# Designing a minibinder for a bacterial DUF1842 domain

The target is a DUF1842 domain-containing protein from bacteria.

Target sequence: MELLRKATARYRDINVALSEGWVQATPCVSGPMLGAMGIHFTLPGRIGDGQLKADEPELLIYEPIGNGKYRLVGVEYVVLKDEWEQSNPNGGAPVLEGHLLNFVGEPNRYGLPAFYEIHVWAWRDNPLGTFADFNTRVSCEKQPLADGTS

Starting design: NEKELEKKIEKLKKKWNKAWKKYFKAQKELKKNGSPEDEEEVEELEIQAFALIIKYIMAAKKLEKALNQ

Backbone model:
Amino acid sequence: MELLRKATARYRDINVALSEGWVQATPCVSGPMLGAMGIHFTLPGRIGDGQLKADEPELLIYEPIGNGKYRLVGVEYVVLKDEWEQSNPNGGAPVLEGHLLNFVGEPNRYGLPAFYEIHVWAWRDNPLGTFADFNTRVSCEKQPLADGTS
Amino acid sequence: NEKELEKKIEKLKKKWNKAWKKYFKAQKELKKNGSPEDEEEVEELEIQAFALIIKYIMAAKKLEKALNQ
Repeated sequence: MELLRKATARYRDINVALSEGWVQATPCVSGPMLGAMGIHFTLPGRIGDGQLKADEPELLIYEPIGNGKYRLVGVEYVVLKDEWEQSNPNGGAPVLEGHLLNFVGEPNRYGLPAFYEIHVWAWRDNPLGTFADFNTRVSCEKQPLADGTS
Repeated sequence: NEKELEKKIEKLKKKWNKAWKKYFKAQKELKKNGSPEDEEEVEELEIQAFALIIKYIMAAKKLEKALNQ
């Protein structure tokens, strides 16, 4: 946790993330009754390298807070199953900081190859737990309209 | 081959931009009407946006591999 927070503290200013080449990968993703997953930003070179490093998350997670402003709330780690197995042929399923990553098999709702992922709410307390998929304290209600990203 | 991968990457970029436009239109309808059908469409477009950026990244990595052989 400390290594992750240290590595991502500068991204509390979203303009720092943008200047470093992070791009928005999703709109704000809400849950029906369990809060939200937030807005995911990715750095294109990190996904698909077959590696998981605690100080190099593949995604940053932001909450819209109104007036075009965003709050850093967490991160996500993602690795494709085949690339993980190529990099770790005898290692089994990935574990990060003592936590087993969630497996998303094929077929899946994304139309993607199988992958592993885990959310980490390092910047916003989650009553459901630090590694839960949704954070009840994160909301998509203040997401900008269509022109908010121009 | 490299040309086919380049075409796939450009096609994925176009699909991703189109999915975002559809998403914002669907979000306006959800805010206006609030129907269960609007909620389902917004959720599906959120999923499509994520899937498309991942597919783009995968295609870009395949092209990089091909150029290094």

The starting design is a 69-residue minibinder with two helices. It has no reliably predicted position on the target, so we cannot yet say what its side chains touch. All structures here are models, and every effect on binding is a prediction drawn from them, not a measurement. Each mutant is built on and compared with the baseline, the best design so far. Edits always refer to binder residues.

## 1. E46L + A49R

Both edits fall in helix 2, where Glu46 and Ala49 have no assignable partners. Predicted binding is reduced. Removing an acid and adding a base makes the helix more positive, but the mutant's placement is too uncertain to link that to the loss.

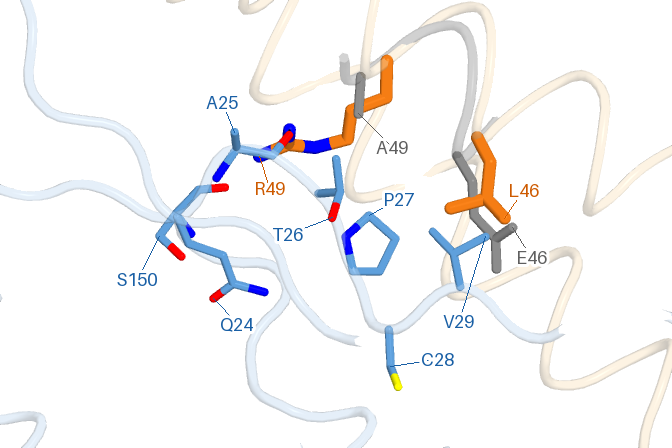
E46L and A49R near target residues Gln24 to Val29, with old side chains in gray, new ones in orange and the target's residues in blue. The close-ups each come from a single predicted structure, whose polar contacts are dashed; the text goes by what most predictions agree on, which may be fewer bonds.

## 2. E46Y + I54V

Glu46 becomes aromatic and Ile54 loses a methyl group, both in helix 2 and neither with known contacts. Predicted binding is essentially unchanged. Tyr46 lies against the target's Thr26, Pro27 and Val29, and Val54 meets its Leu112. These are chemically reasonable pairings, but they bring no computed advantage, and the baseline stays.

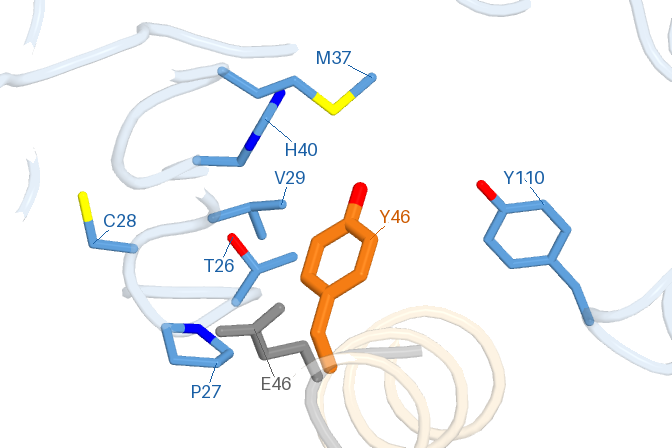
E46Y beside target Thr26, Pro27, Cys28 and Val29.

## 3. W20D + I47L + K61E

Acids replace Trp20 in helix 1 and Lys61 in helix 2, while Ile47 becomes its isomer, leucine. None has an established partner. The mutant comes out behind in the prediction. Burying a carboxylate can be costly, but without a dependable pose we cannot tell whether that happens here.

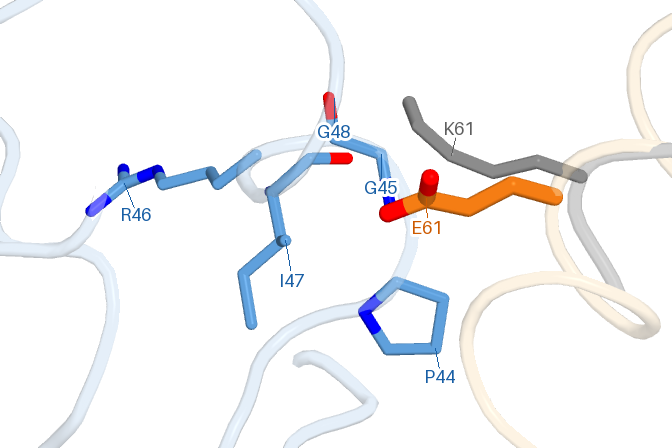
K61E near target Pro44 to Gly48, with the old binder laid onto the new pose.

## 4. A49L + I54R + I57L

These edits enlarge Ala49, put a charge in place of Ile54 and reshape Ile57, all on the still unplaced helix 2. Computed binding goes down. The mutant finds no clear position either, so contacts offer no explanation.

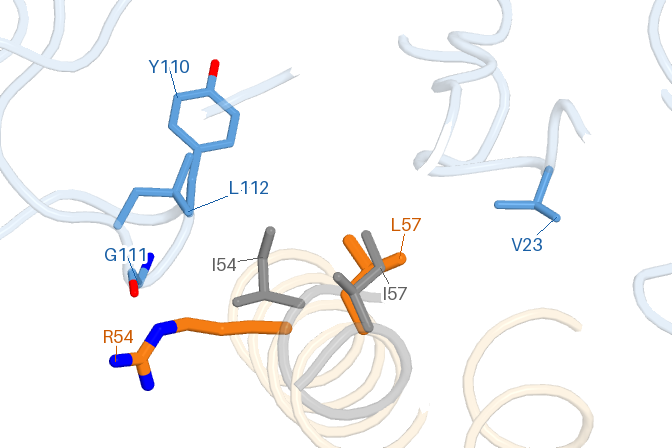
I54R and I57L with target Val23, Tyr110, Gly111 and Leu112, the old binder overlaid on the new pose.

## 5. F24W + I47V + A51L

Phe24 in helix 1 and Ala51 in helix 2 grow, while Ile47 shrinks. Their original partners are unknown. The combination is predicted to be deleterious. It adds hydrophobic bulk overall without settling the binder anywhere.

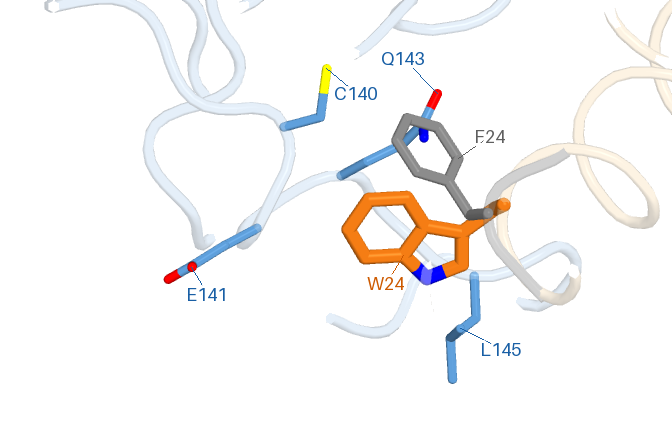
F24W near target Cys140, Glu141, Gln143 and Leu145, with the old binder superposed on the new pose.

## 6. F24Y + A49R

Phe24 gains a hydroxyl and Ala49 becomes arginine, again with no starting contacts to consult. Predicted affinity falls, and the pose remains uncertain. Both mutants carrying Arg49 have now lost ground, though each has a second edit that could be responsible.

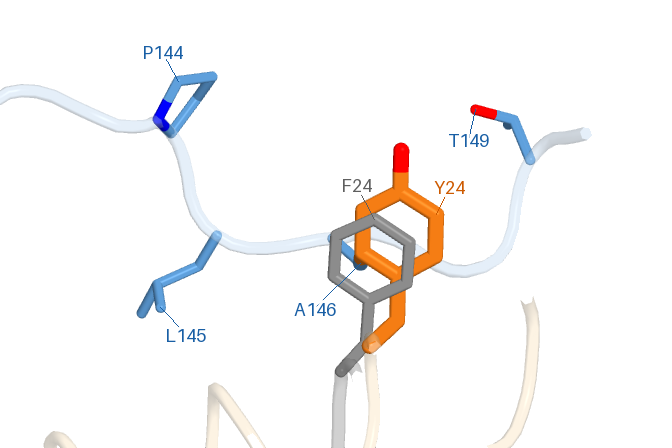
F24Y beside target Pro144, Leu145 and Ala146.

## 7. A51K + I53V + K65E

Along helix 2, Ala51 gains a positive charge, Ile53 shortens and Lys65 reverses its charge. None has a defined contact. The prediction puts this mutant behind the baseline. Its placement is unresolved, leaving the cause open.

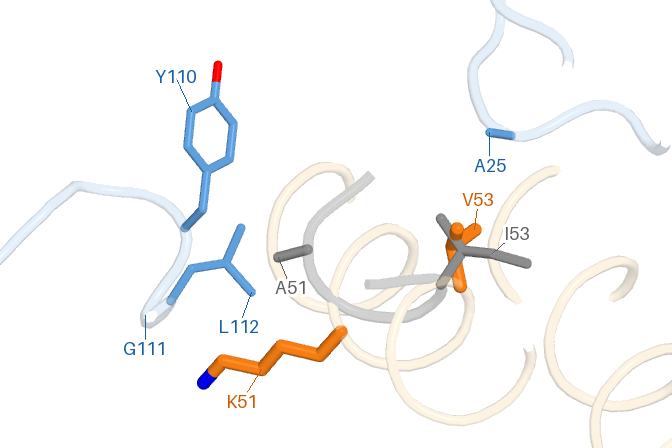
A51K and I53V with target Ala25, Tyr110, Gly111 and Leu112.

## 8. W20Y + I54T + I57F

Trp20 takes a smaller ring, Ile54 turns polar and Ile57 turns aromatic, all without known partners. Predicted binding is reduced. No trustworthy interface emerges to show which change matters.

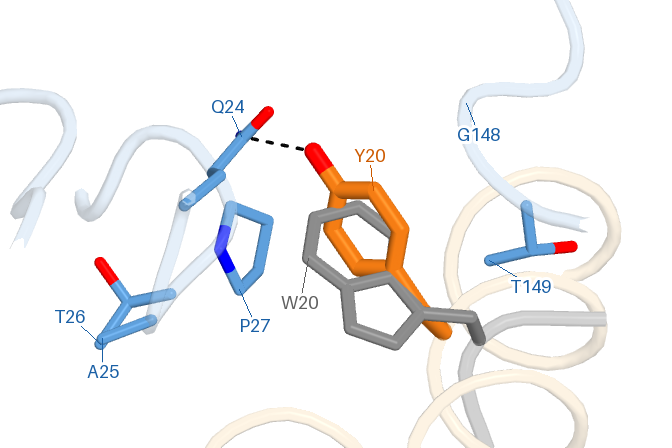
W20Y near target Gln24, Ala25, Thr26 and Pro27.

## 9. W20L + E46I

Aliphatic side chains replace Trp20 and Glu46, neither of which has assigned contacts. The pair is predicted to be neutral, and the binder remains unplaced. This is weak evidence of tolerance, since there is no defined interface to disturb.

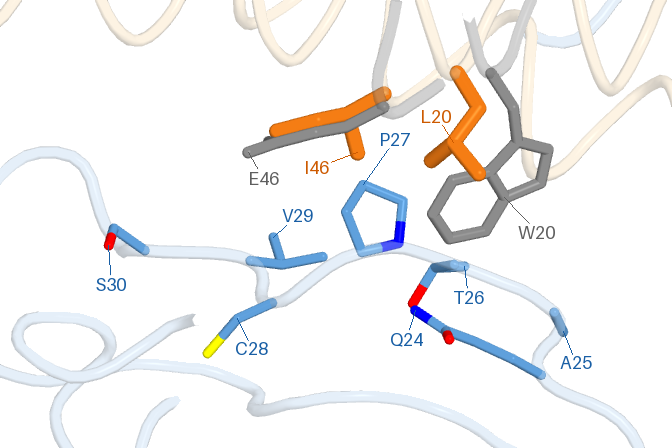
W20L and E46I alongside target Gln24 to Ser30.

## 10. I53G + I57V

Two isoleucines one turn apart on helix 2, both without known partners, are cut back. Computed binding goes down. Glycine and valine each favor a helix less than isoleucine does, which might contribute, but there is no reliable pose to inspect.

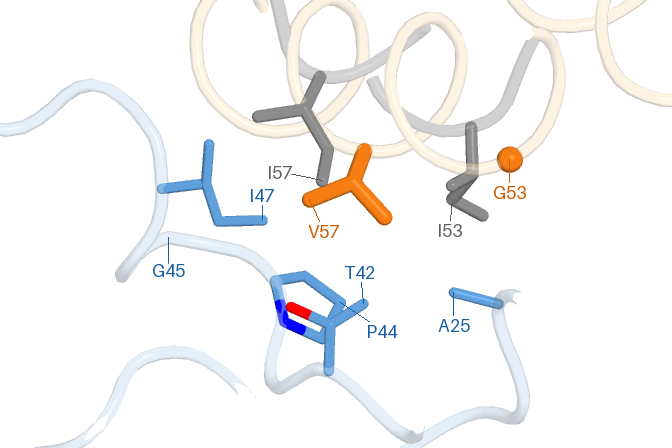
I53G and I57V near target Ala25, Thr42, Pro44 and Ile47.

## 11. W20F + Y23W + I47D

In helix 1, the ring at Trp20 shrinks and the one at Tyr23 grows; in helix 2, Ile47 becomes acidic. Their contacts are undefined. Predicted affinity holds about level. The pose is still uncertain, and opposing effects could be hidden within the trio.

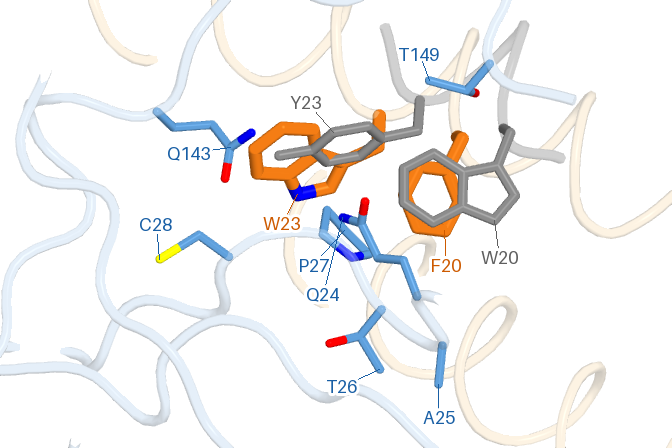
W20F and Y23W with target Thr26, Pro27, Cys28 and Gln143.

## 12. E46F + A51E + I53V

Glu46 becomes aromatic, Ala51 acidic and Ile53 shorter, none with an identified partner. The mutant comes out behind in the prediction, with no convincing placement to explain why. The starting design remains the baseline.

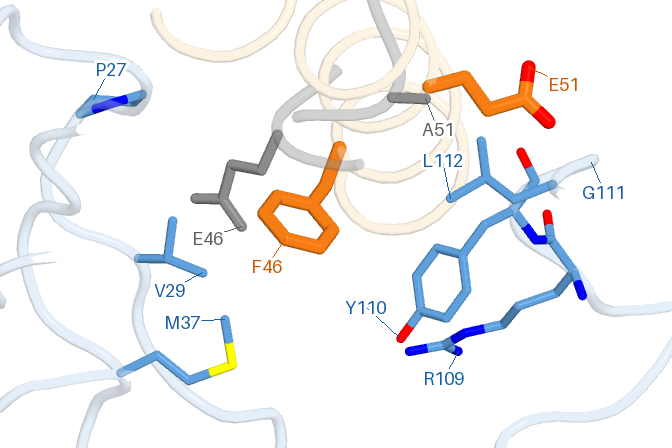
E46F and A51E near target Pro27, Val29, Tyr110 and Leu112.

## 13. W20M + K61R

A flexible methionine replaces Trp20 in helix 1, and arginine replaces Lys61 in helix 2. Neither old residue has established contacts. Predicted binding is improved, and both edits enter the baseline.

The binder now has an interpretable pose. Met20 rests on the target's Thr26 and Pro27, and Arg61 lies against its Ile47. Methionine may adapt to this loop more easily than a rigid indole, while arginine offers a broad, flat end for packing. Either edit could account for the gain.

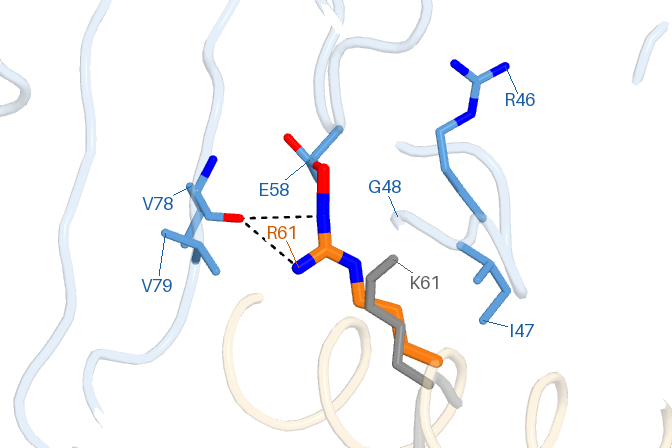
K61R near target Arg46, Ile47 and Gly48, with the old binder laid onto the new pose.

## 14. I47D + I57S

Two helix 2 isoleucines become polar. The binder's Ile47 touches target Arg109 and Tyr110, and its Ile57 touches target Thr42. Predicted affinity rises sharply, and this mutant becomes the baseline.

Asp47 keeps both neighbors and forms a salt bridge with Arg109, while the binder's Glu43 loses its own bridge to that arginine. Ser57 hydrogen-bonds to the backbone of target Gly45, and their two backbones bond as well. Binder Ala60 and Arg61 gain contacts with target Pro44 and Gly45, respectively.

A small polar side chain plausibly lets the helix approach this loop and satisfy its backbone. The credit cannot be divided, however. I47D also appears in the neutral mutant 11, so its value may depend on the accompanying residues.

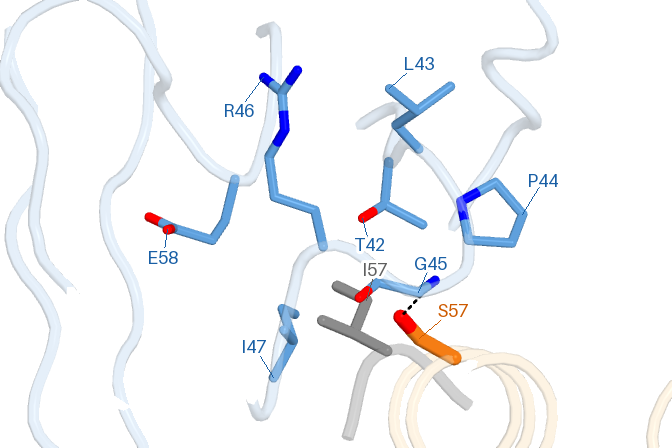
I57S beside target Thr42, Pro44, Gly45 and Ile47.

## 15. M20F + Y23W + S57A

In helix 1, Met20 and Tyr23 both touch target Pro27, and Tyr23 hydrogen-bonds to target Gln143 and the Cys28 backbone. In helix 2, Ser57 bonds to target Gly45. Replacing all three is predicted to be strongly deleterious, so the baseline stands.

Phe20 spreads across target Gln24, Thr26 and Pro27. Trp23 touches Pro27 and Gln143 but makes neither hydrogen bond. Ala57 meets target Ile47 and loses the Gly45 bonds, and binder Ile53 parts from target Thr42. Extra packing apparently cannot make up for the missing polar anchors, though no single edit is isolated.

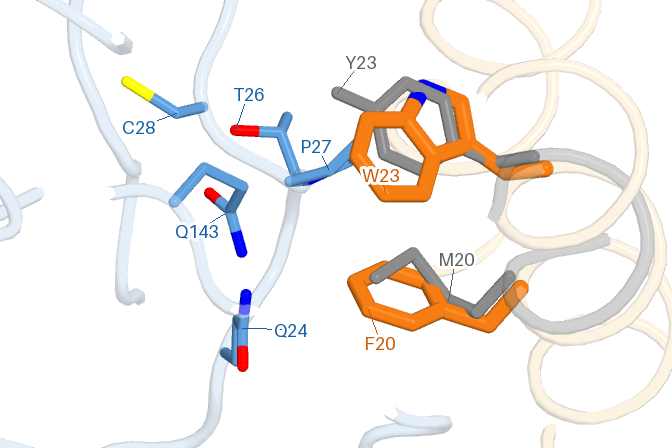
M20F and Y23W against target Gln24, Thr26, Pro27, Cys28 and Gln143.

## 16. K21A + A51G + I53S

Three side chains shrink. Lys21 in helix 1 has no persistent target contact. In helix 2, Ala51 touches target Tyr110 and Leu112, and Ile53 touches target Ala25 and Thr42. The mutant comes out ahead in the prediction, and all three edits are kept.

Ala21 still has no steady partner, Gly51 only grazes Tyr110 and Leu112, and Ser53 retains just Ala25. Elsewhere, binder Lys55 gains a hydrogen bond to the target's Gly111 backbone, and Ser57 settles against target Ile47. Trimming may let the helix seat better. Smaller is not automatically better, though: mutants 7, 10 and 12 also shrink position 53, in the unplaced starting design, and fall behind.

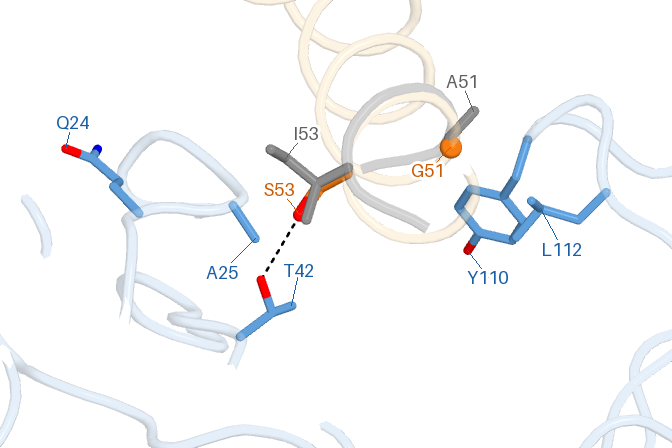
I53S and A51G with target Ala25, Thr42, Tyr110 and Leu112.

## 17. S53P + Y56M

Both edits lie in helix 2, where Ser53 touches target Ala25 and Tyr56 rests on target Pro44. Computed binding drops steeply, and neither edit is kept. The binder no longer has a reliable pose. Proline is the likelier culprit, since it lacks the backbone NH that a mid-helix residue needs, but losing the ring at position 56 may also matter.

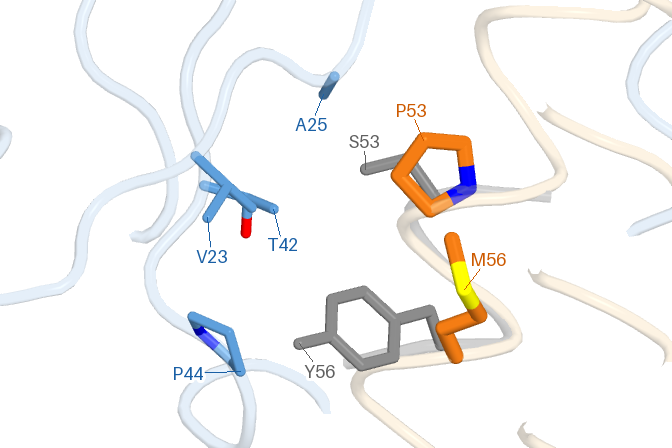
S53P and Y56M near target Val23, Ala25, Thr42 and Pro44.

## 18. Y56H + K65I

Tyr56, which rests on target Pro44, becomes histidine. Farther along helix 2, Lys65 has no lasting target contact and becomes isoleucine. Predicted binding is about the same, so the baseline is retained. His56 still meets Pro44, suggesting that a smaller ring can serve, and Ile65 finds no steady partner.

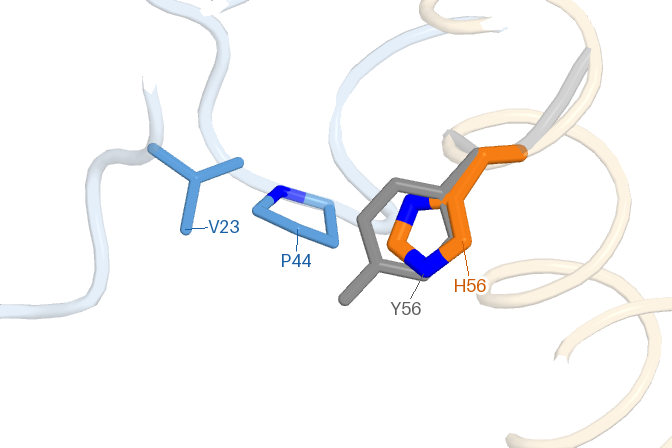
Y56H beside target Val23 and Pro44.

## The resulting design

The best design is mutant 16, carrying W20M + K21A + I47D + A51G + I53S + I57S + K61R. Its predicted binding is far better than that of the start, and its modeled interface is well defined.

Final sequence: NEKELEKKIEKLKKKWNKAMAKYFKAQKELKKNGSPEDEEEVEELEDQAFGLSIKYSMAARKLEKALNQ

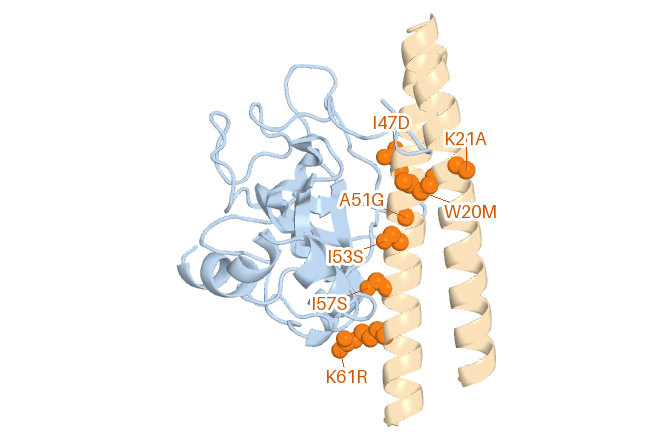
The whole final complex, with the target in pale blue, the binder in pale orange and side chains that differ from the start as orange spheres.

## What this target wants from a binder

The predictions favor close packing against a surface made mostly of loops, with polar groups placed to meet their backbones. On helix 1, Trp16 packs on target Gln24 and Ala25 and bonds to the Ala25 backbone. Flexible Met20 and aromatic Tyr23 cover target Pro27, with Tyr23 also bonding to Gln143. Phe24 supplies a hydrophobic ring for target Leu145 and Ala146.

On helix 2, the favored design has an acid at 47 for target Arg109, small residues at 51 and 53, and a small hydrogen-bonding serine at 57 for the backbones of target Gly45 and Ile47. Arg61 also bonds to the Gly45 backbone, and Lys55 to that of target Gly111. Nonpolar packing comes from Phe50 on target Thr26, Tyr110 and Leu112, Ile54 on target Ile47 and Leu112, and Met58 on target Leu80. A ring at 56 and Ala60 meet target Pro44.

The predictions argue against putting proline in the middle of helix 2 and against trading the hydrogen bonds at 23 and 57 for extra packing. Because every mutant combines edits, these preferences are best supported as combinations.